# A nanobody against an Allomuricauda monooxygenase-family protein

The target is an antibiotic biosynthesis monooxygenase family protein from an unclassified Allomuricauda, possibly just one domain of it.

Target sequence: MYVVIYKFEVTQGQEPQFKKAWAKLTKAFMEHASSLGSRLHTDKNGDFIAYAQWPDEETFVQSKSRLPKYAMELGPQMEALCISISIIHRLNVTMDFLKRG

Starting nanobody (VHH) sequence: QVQLQESGGGLVQAGGSLRLSCAASGRSISDYNMGWFRQAPGKEREFVAAIMAEGVTMYDADSVKGRFAISRDNAKNTVYLQMNSLKPEDTAVYYCAAMDKDILLAREENMKYWGQGTQVTVSS

Computed backbone of the complex, before any changes:
């Protein structure tokens, strides 16, 4: 199981719109690209941190290419609300003790 | 640590085609997201196209949609911009640029390395 940690610096005042755009894009990845889900967080600096879970690295790498045409605009729409977006970690899960809700 | 050198610019009549090349040295481009930017006289430098390390392409939809194609050849350490159906408004200095593959927004301020530029002039 493969995990990507993202950092988003969102343009001041666009945080509600960013969360909506992020949610739409995340749902598209879950529906069309085999994403195992994601969790969005804020850090102490007001930046957003996302935990994104994938079956493997290949599925993550190919994820954008698997989106249908209607969903190809969702990434650019979210990106327009950001000053920067970066991957801060690429991880393999070795042990998993999360409770399932 | 990455040096970028553009070539293939020149004078072309409207409706014509050019292929720009960006040869990289110092490091492999397989670890970089690559882009093309352009600057017309008296204007700010603007995004044209990008190609991610994994091969996904992006274009400025309004100015270049359907006319330009970016590609990469990691074995030759080279990025290309095929420009078709050229218009006088495409006249600019074209710059190749590279950003770390972890940076996902292809904006001028996110580029780490820049080429010297190559002039493209489109006559009517």

The site on the target includes a helical surface, with Val61, Lys64, Met72, Pro76 and Glu79, and strand residues such as Tyr6, Ile85, Ile87 and Arg90. Numbering runs sequentially along each chain and follows no antibody scheme. All structures and binding effects here are computed, not measured, and may be mistaken.

Each design mutates the parent sequence, meaning the best binder up to that point, and is compared with it. The first parent is the starting nanobody, which has no reliably predicted position on the target.

## The CDR3 loop and its neighbor CDR2

The first design is Leu104→Phe + Leu105→Asn, in CDR3, where neither leucine has a known partner. It is predicted to be a weaker hit than the parent sequence. Its placement is also uncertain, so contacts cannot explain the decline.

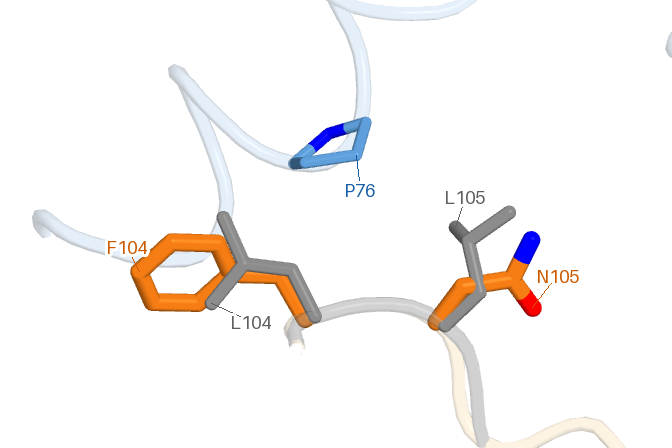
Leu104→Phe + Leu105→Asn near target Pro76, with the old binder overlaid on the new pose, old side chains in gray, new ones in orange and target residues in blue. In every panel, a dashed line is a polar contact in that particular model; the text counts only contacts that most of the models share.

Asp102→Leu + Leu104→Phe + Leu105→Phe + Arg107→Thr removes two charges from the same unplaced loop and adds hydrophobic bulk. The result is likely a poorer binder than the parent. A greasier loop still finds no definite site.

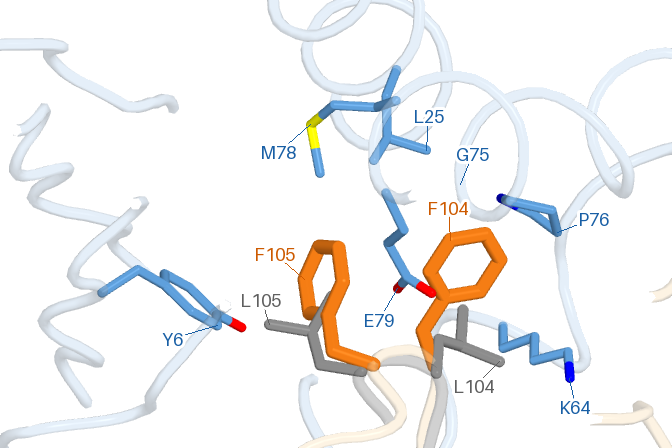
Leu104→Phe + Leu105→Phe near target Tyr6, Leu25, Lys64 and Glu79, with the old binder overlaid on the new pose.

Glu54→Ala + Met58→Leu + Asp102→Glu + Leu104→Ala spans CDR2 and CDR3, again without established contacts. Predicted binding comes out weaker than the parent's. The pose remains unresolved, and no single mutation can be blamed.

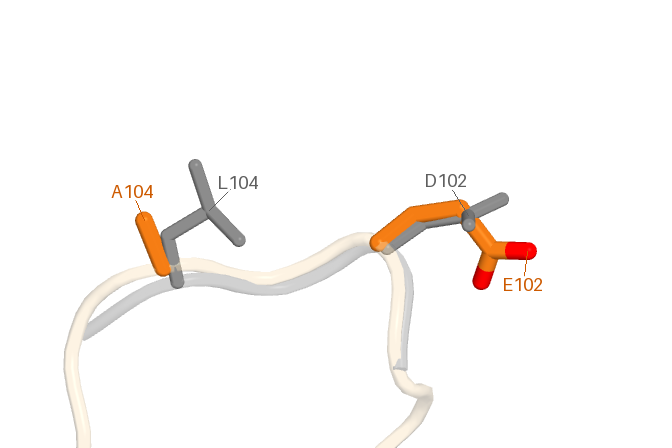
Leu104→Ala + Asp102→Glu, with the old binder overlaid on the new pose and no target residue near enough to draw.

Lys101→Asn replaces a long, positive CDR3 side chain of unknown role with a short amide. Bearing this substitution, the binder is expected to bind less strongly. There is no dependable structure to say why.

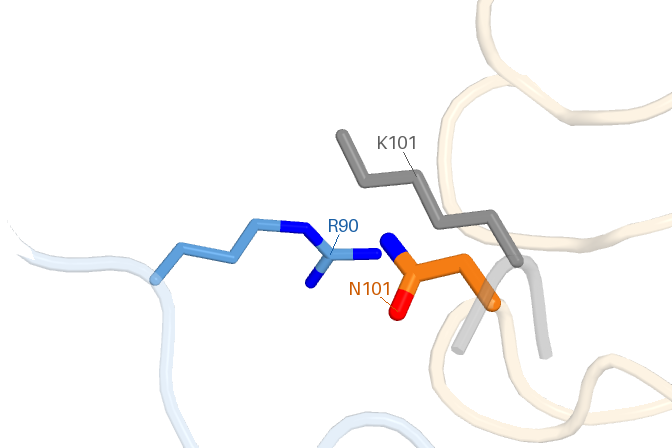
Lys101→Asn beside target Arg90.

## CDR2 and the helical surface

Thr57→Leu exchanges a small polar CDR2 residue, with no assigned partner, for a larger hydrophobic one. This variant should, by prediction, bind far more tightly than the parent, and it becomes the new parent sequence. The complex now has a credible pose, with Leu57 resting against target Lys64. A lysine has a hydrocarbon stem beneath its charged tip, which may give leucine a surface to cover.

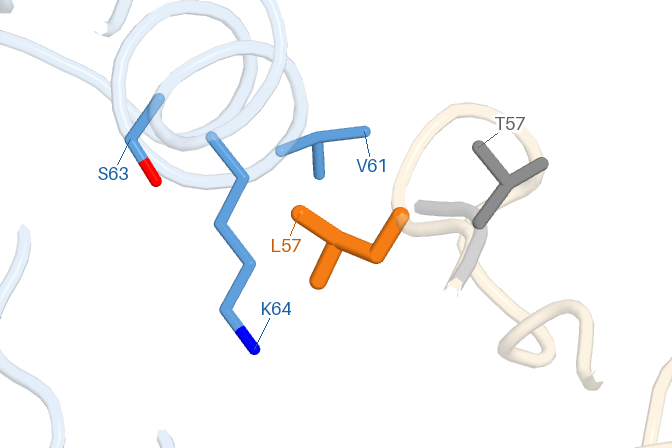
Thr57→Leu near target Val61, Ser63 and Lys64, with the old binder overlaid on the new pose.

Next door, Val56→Gly removes a side chain that only grazes target Gln62. Per the model, binding moves upward, and Gly56 is carried forward. Glycine makes no lasting contact, and binder Tyr59 loses a hydrogen bond to target Lys64, so contacts do not explain the gain. Perhaps glycine's backbone freedom helps the loop settle.

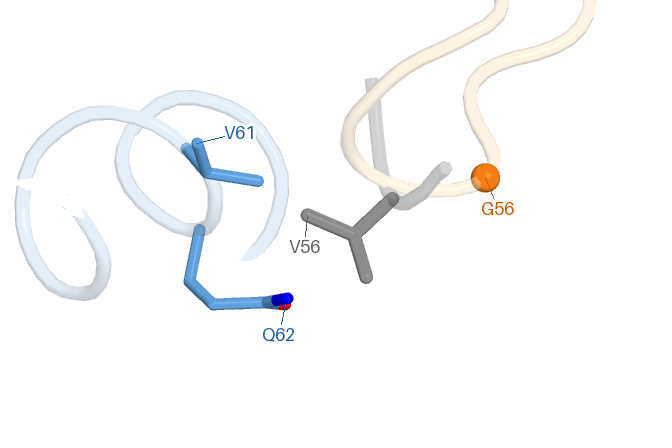
Val56→Gly near target Val61 and Gln62.

## The strand edge and its surroundings

Met58→Leu + Asp102→Asn + Leu105→Ser + Glu108→Pro alters two contact residues. Asp102 lies against target Ile87, pairs with its backbone and forms a salt bridge with target Arg90. Leu105 covers target Glu79, Cys82, Ser84 and Ile85, while Met58 and Glu108 have no regular partners.

This design is a weaker predicted hit than the parent. Asn102 keeps the backbone pairing but offers Arg90 a neutral hydrogen bond, and Ser105 trades packing for a bond to the Ile85 backbone. Leu58 brushes target Lys64 as Leu57 leaves it, and Pro108 stays clear. Binder Lys101 gains a backbone bond to Arg90 and binder Arg107 a salt bridge to Glu79, but these apparently do not make up for the losses.

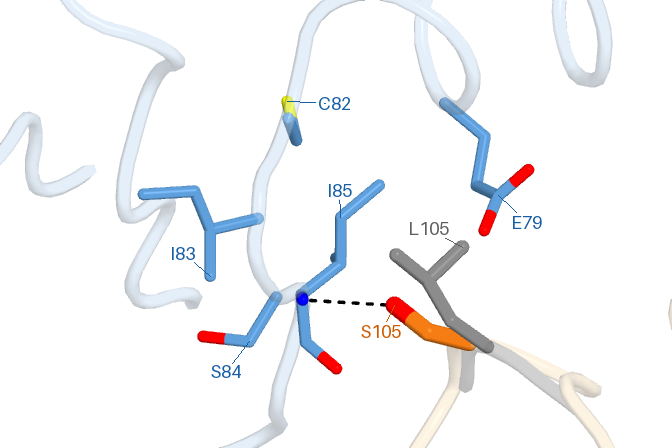
Leu105→Ser among target Glu79, Cys82, Ile83, Ser84 and Ile85.

Glu54→Asp + Asp102→Asn + Leu105→Gln + Arg107→Lys revisits positions 102 and 105. Of the other two residues, Glu54 contacts target Val61 and bridges to Arg90, despite the like charge of target Glu57 nearby. Arg107 bonds to the target backbone at Glu79, Cys82 and Ile83.

The outcome is likely a poorer binder. Asp54 keeps its salt bridge but loses Val61, Asn102 again hydrogen-bonds to Arg90, and Gln105 bonds to the target backbone at Cys82, Ser84 and Ile85. Lys107 holds only Ile83. Arginine's broad guanidinium group can serve several carbonyls at once, so even these conservative swaps may sacrifice useful reach.

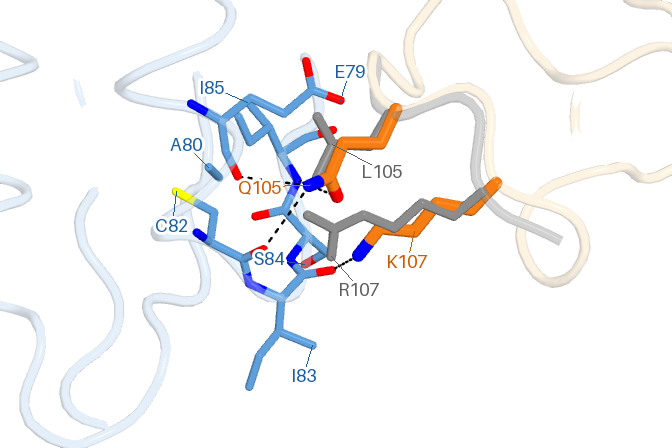
Leu105→Gln + Arg107→Lys beside target Glu79, Cys82, Ile83 and Ile85.

Glu54→Trp + Lys101→Tyr + Ile103→Thr + Leu104→Phe replaces that same glutamate and three CDR3 residues. Lys101 sits near the like-charged target Arg90, and Ile103 skims target Ile85 and Ser86. Leu104 nestles against target Tyr6, Ile85 and Ile87 while pairing with the Ile85 backbone.

Computed binding comes out far weaker, and the pose becomes unreliable. Three new aromatic side chains may crowd the site, and the Glu54 salt bridge is no longer possible, but the causes cannot be separated.

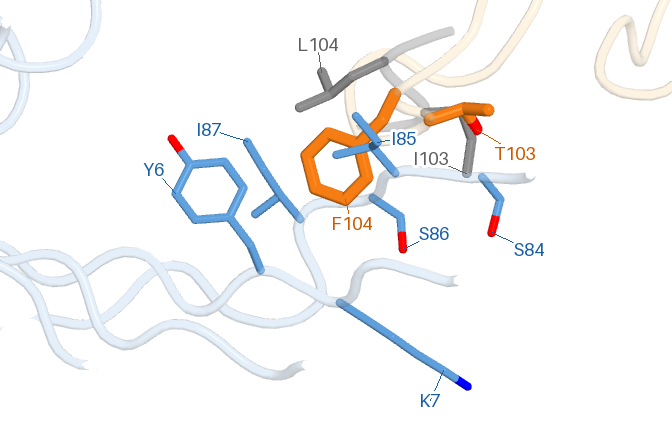
Leu104→Phe + Ile103→Thr near target Tyr6, Ile85, Ser86 and Ile87, with the variant overlaid on the earlier design's pose.

In Gly56→Val + Leu57→Pro + Leu105→Ser + Met111→Phe, Gly56 and Met111 start without partners, Leu57 lies on target Lys64, and Leu105 covers the patch by target Ile85. Bearing these substitutions, the binder is predicted to bind much less strongly. Val56 reaches Lys64, but Pro57 and Phe111 make no stable contact, and Ser105 retains just a bond to the Ile85 backbone. Binder Arg107 settles against target Ile83 but loses its bond to Glu79. Undoing both CDR2 gains plausibly contributes.

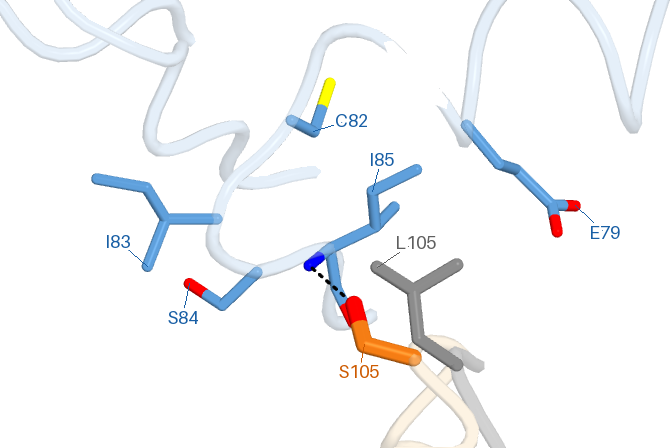
Leu105→Ser near target Glu79, Cys82, Ser84 and Ile85.

Lys101→Glu reverses the positive charge that sits close to target Arg90. The variant is expected to bind far less tightly than the parent. Glu101 merely brushes Arg90 and forms no salt bridge. Binder Tyr59 regains its bond to target Lys64, but Asp102 loses its packing with target Ile87 and Arg107 its bond to target Ile83. Lysine may help shape CDR3, so an apparent charge conflict is not automatically worth removing.

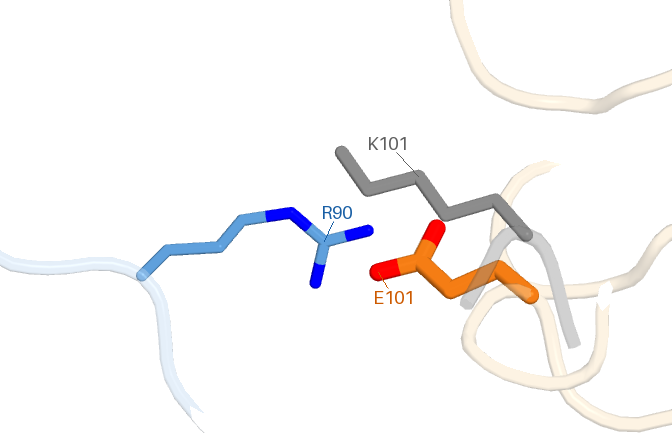
Lys101→Glu beside target Arg90.

## Between the helices and the strand

Met58→Leu + Tyr59→Trp changes a CDR2 methionine with no steady partner and a tyrosine in light contact with target Lys64. Modelled binding moves upward, and both mutations join the parent sequence.

Trp59 spreads across target Lys64, Leu67, Met72, Gly75, Pro76 and Glu79 and hydrogen-bonds to Glu79, while Leu58 only grazes Lys64. Binder Lys65, in the framework, meets target Met72, and binder Lys101 gains a backbone bond to target Arg90. Leu57 leaves Lys64, Asp102 loses its packing with Ile87, and Arg107 its bond to Ile83. The broad indole ring is the likeliest source of the gain, though it is never tested alone.

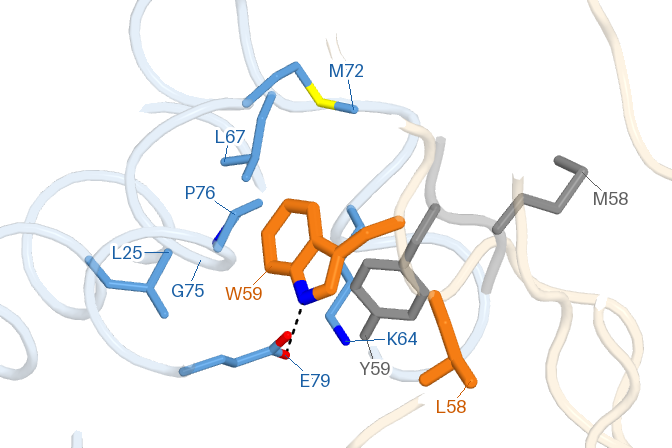
Tyr59→Trp + Met58→Leu near target Lys64, Leu67, Met72, Pro76 and Glu79, with the old binder overlaid on the new pose.

Leu105→Ser, now on its own, shortens the side chain covering target Glu79, Cys82, Ser84 and Ile85. It is predicted to be a much weaker hit than the parent. Ser105 still touches Glu79 and bonds to the Ile85 backbone, and binder Ala106 and Arg107 gain bonds to Glu79 and Ile83, respectively. However, binder Trp59 loses target Leu67, Met72 and its bond to Glu79. In this sequence, the new polar contacts seem not to repay the lost packing.

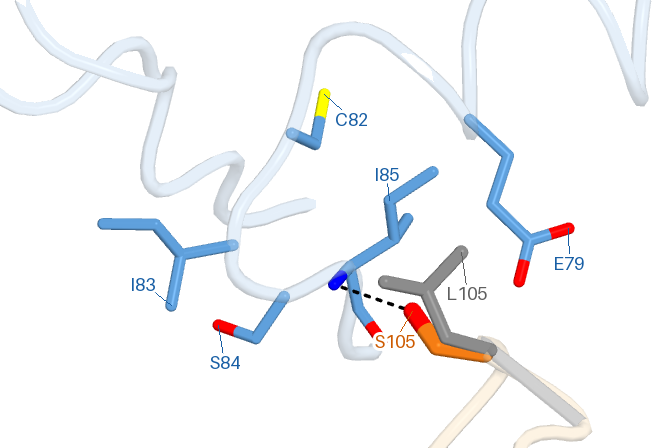
Leu105→Ser beside target Glu79, Cys82, Ser84 and Ile85.

## CDR3 from target Arg90 to Glu79

Lys101→Tyr replaces a residue that lies along target Arg90 and bonds to it through the backbone, despite their shared charge. This is likely a poorer binder than the parent. Tyr101 keeps both contacts, adds a hydrogen bond and removes the repulsion, so the contact pattern offers no explanation. A role for lysine within the loop remains plausible.

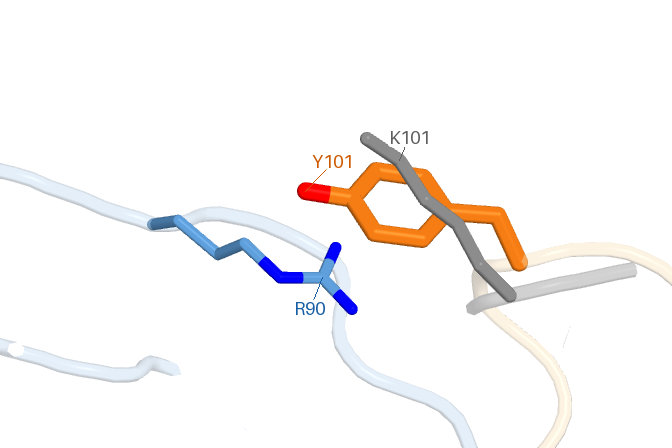
Lys101→Tyr beside target Arg90.

Asp102→Asn + Ala106→Ser changes the aspartate that pairs with target Ile87 and bridges to Arg90, along with an alanine that has no partner. Predicted binding comes out about equal to the parent's, so the parent stays. Asn102 preserves the backbone pairing and hydrogen-bonds to Arg90, while Ser106 makes no lasting contact. The negative charge at 102 appears dispensable.

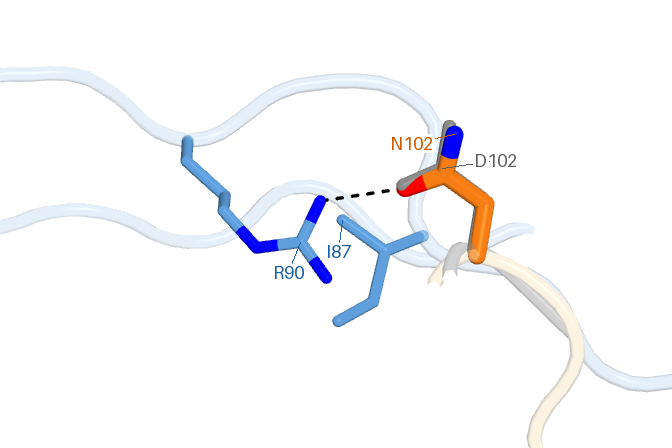
Asp102→Asn beside target Ile87 and Arg90.

Asp102→Gln + Leu105→Phe enlarges both that aspartate and the leucine beside target Ile85. With these substitutions, the binder is computed to bind less strongly. The pose changes: Gln102 occupies the target patch from Glu79 to Ile85, while Phe105 moves among target Leu25, Phe29, Lys64, Leu67, Met72 and their neighbors. This extensive packing may not compensate for position 102 abandoning Ile87 and Arg90.

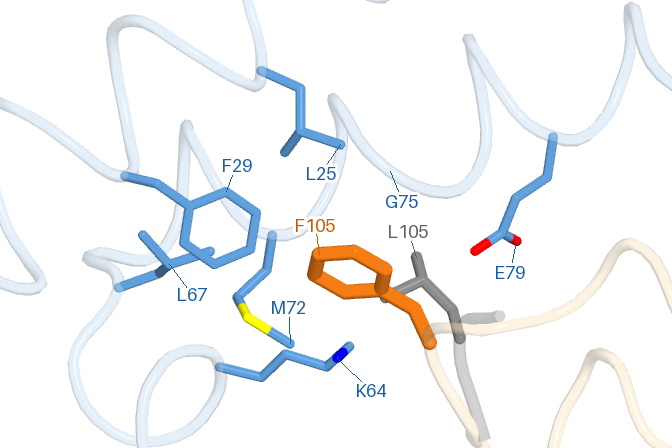
Leu105→Phe near target Leu25, Phe29, Leu67 and Met72, with the old binder overlaid on the new pose.

Asp102→Asn + Leu105→Ser + Ala106→Ser + Glu109→Arg combines earlier mutations with a charge reversal. In the parent, Asp102 holds target Ile87 and Arg90, Leu105 covers the patch by Ile85, and Ala106 and Glu109 lack partners. The variant is predicted to bind more tightly and becomes the parent sequence.

Asn102 keeps both partners, and Ser105 only skims target Glu79. Ser106 now bonds to Glu79 through both backbone and side chain, and binder Arg107 regains target Ile83. Arg109 has no stable contact, and binder Trp59 suffers the same losses as with Leu105→Ser alone. A smaller residue at 105 may let Ser106 reach Glu79, but Arg109 could also contribute. Only the combination can be credited.

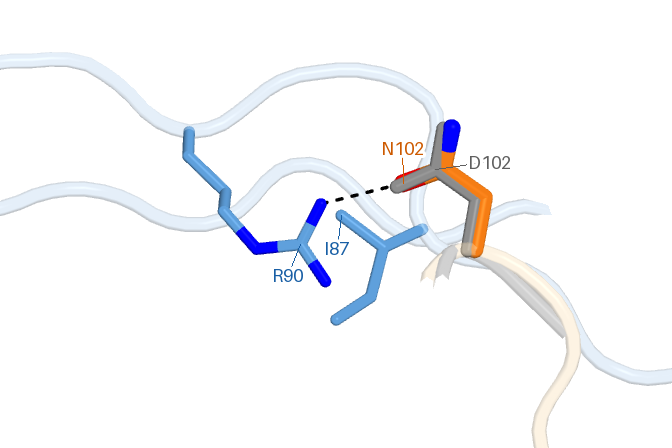
Asp102→Asn next to target Ile87 and Arg90.

Leu58→Ser + Trp59→Val + Asn102→Arg + Ile103→Met affects both loops. Trp59 covers target Lys64, Gly75, Pro76 and Glu79, and Asn102 holds target Ile87 and Arg90. Leu58 brushes Lys64, and Ile103 brushes target Ile85 and Ser86. Per the model, binding moves sharply downward, and no trustworthy pose remains. Losing the indole and placing a positive charge by Arg90 are both plausible causes.

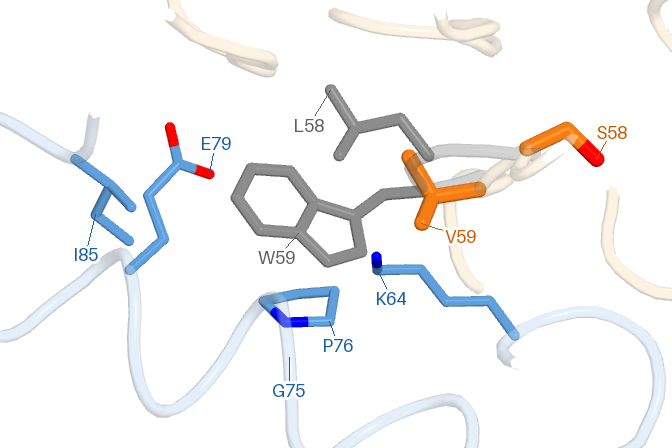
Trp59→Val + Leu58→Ser near target Lys64, Gly75, Pro76 and Glu79, with the variant overlaid on the earlier design's pose.

Ile103→Val + Ser106→Asp trims the lightly engaged isoleucine and replaces the serine bonded to target Glu79. This design is a weaker predicted hit than the parent. Val103 just reaches target Ile85, while Asp106 loses the hydrogen bonds and sets a negative charge beside Glu79. That repulsion is the more likely cause.

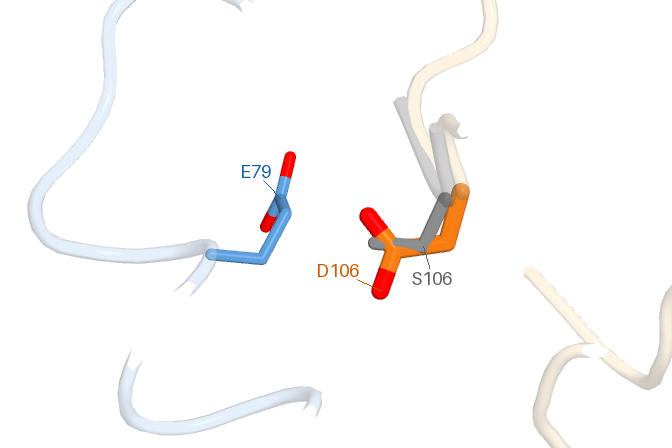
Ser106→Asp beside target Glu79.

## What this target wants from a binder

The best design carries Val56→Gly + Thr57→Leu + Met58→Leu + Tyr59→Trp + Asp102→Asn + Leu105→Ser + Ala106→Ser + Glu109→Arg. It is predicted to bind far better than the starting nanobody, with a confidently modelled interface.

Final sequence: QVQLQESGGGLVQAGGSLRLSCAASGRSISDYNMGWFRQAPGKEREFVAAIMAEGGLLWDADSVKGRFAISRDNAKNTVYLQMNSLKPEDTAVYYCAAMDKNILSSRERNMKYWGQGTQVTVSS

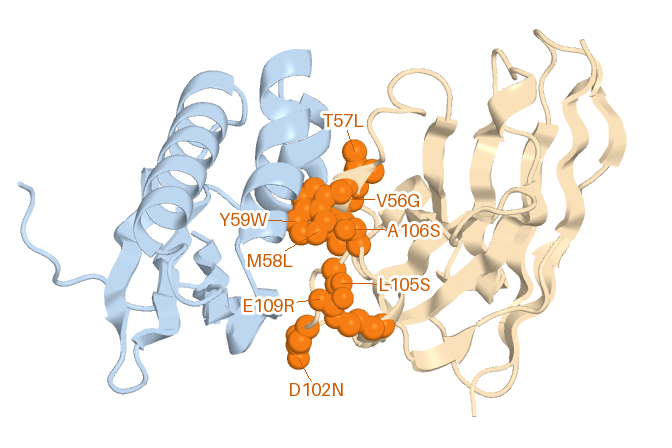
The whole final complex, with the target in pale blue, the binder in pale orange and side chains that differ from the start as orange spheres.

On the helical surface, the predictions favor a broad aromatic at binder position 59, covering target Lys64, Gly75, Pro76 and Glu79. They also favor Gly56 and Leu57, although neither is a main contact in the final model. Binder Met52 and Glu54 rest on target Val61, with Glu54 long enough to bridge to Arg90 as well. Framework Asp62 and Lys65 meet target Glu73 and Met72, respectively, but neither is varied.

Along the strand, the predictions favor backbone pairing from binder positions 102 and 104 to target Ile87 and Ile85. Position 102 suits a short Asp or Asn facing Arg90, and 104 a leucine against Tyr6 and the two isoleucines. Lysine fares best at 101 despite its charge. Near target Glu79, the favored groups are hydrogen-bond donors: Ser106 for the glutamate and Arg107 for the nearby backbone.

The predictions argue against replacing Lys101, putting longer side chains at 102, stripping the ring from 59 or placing an acid at 106, though the last three are tested only alongside other mutations. Leu105 is best kept unless its neighbors change too, since serine there is favored only in the company of Asn102, Ser106 and Arg109.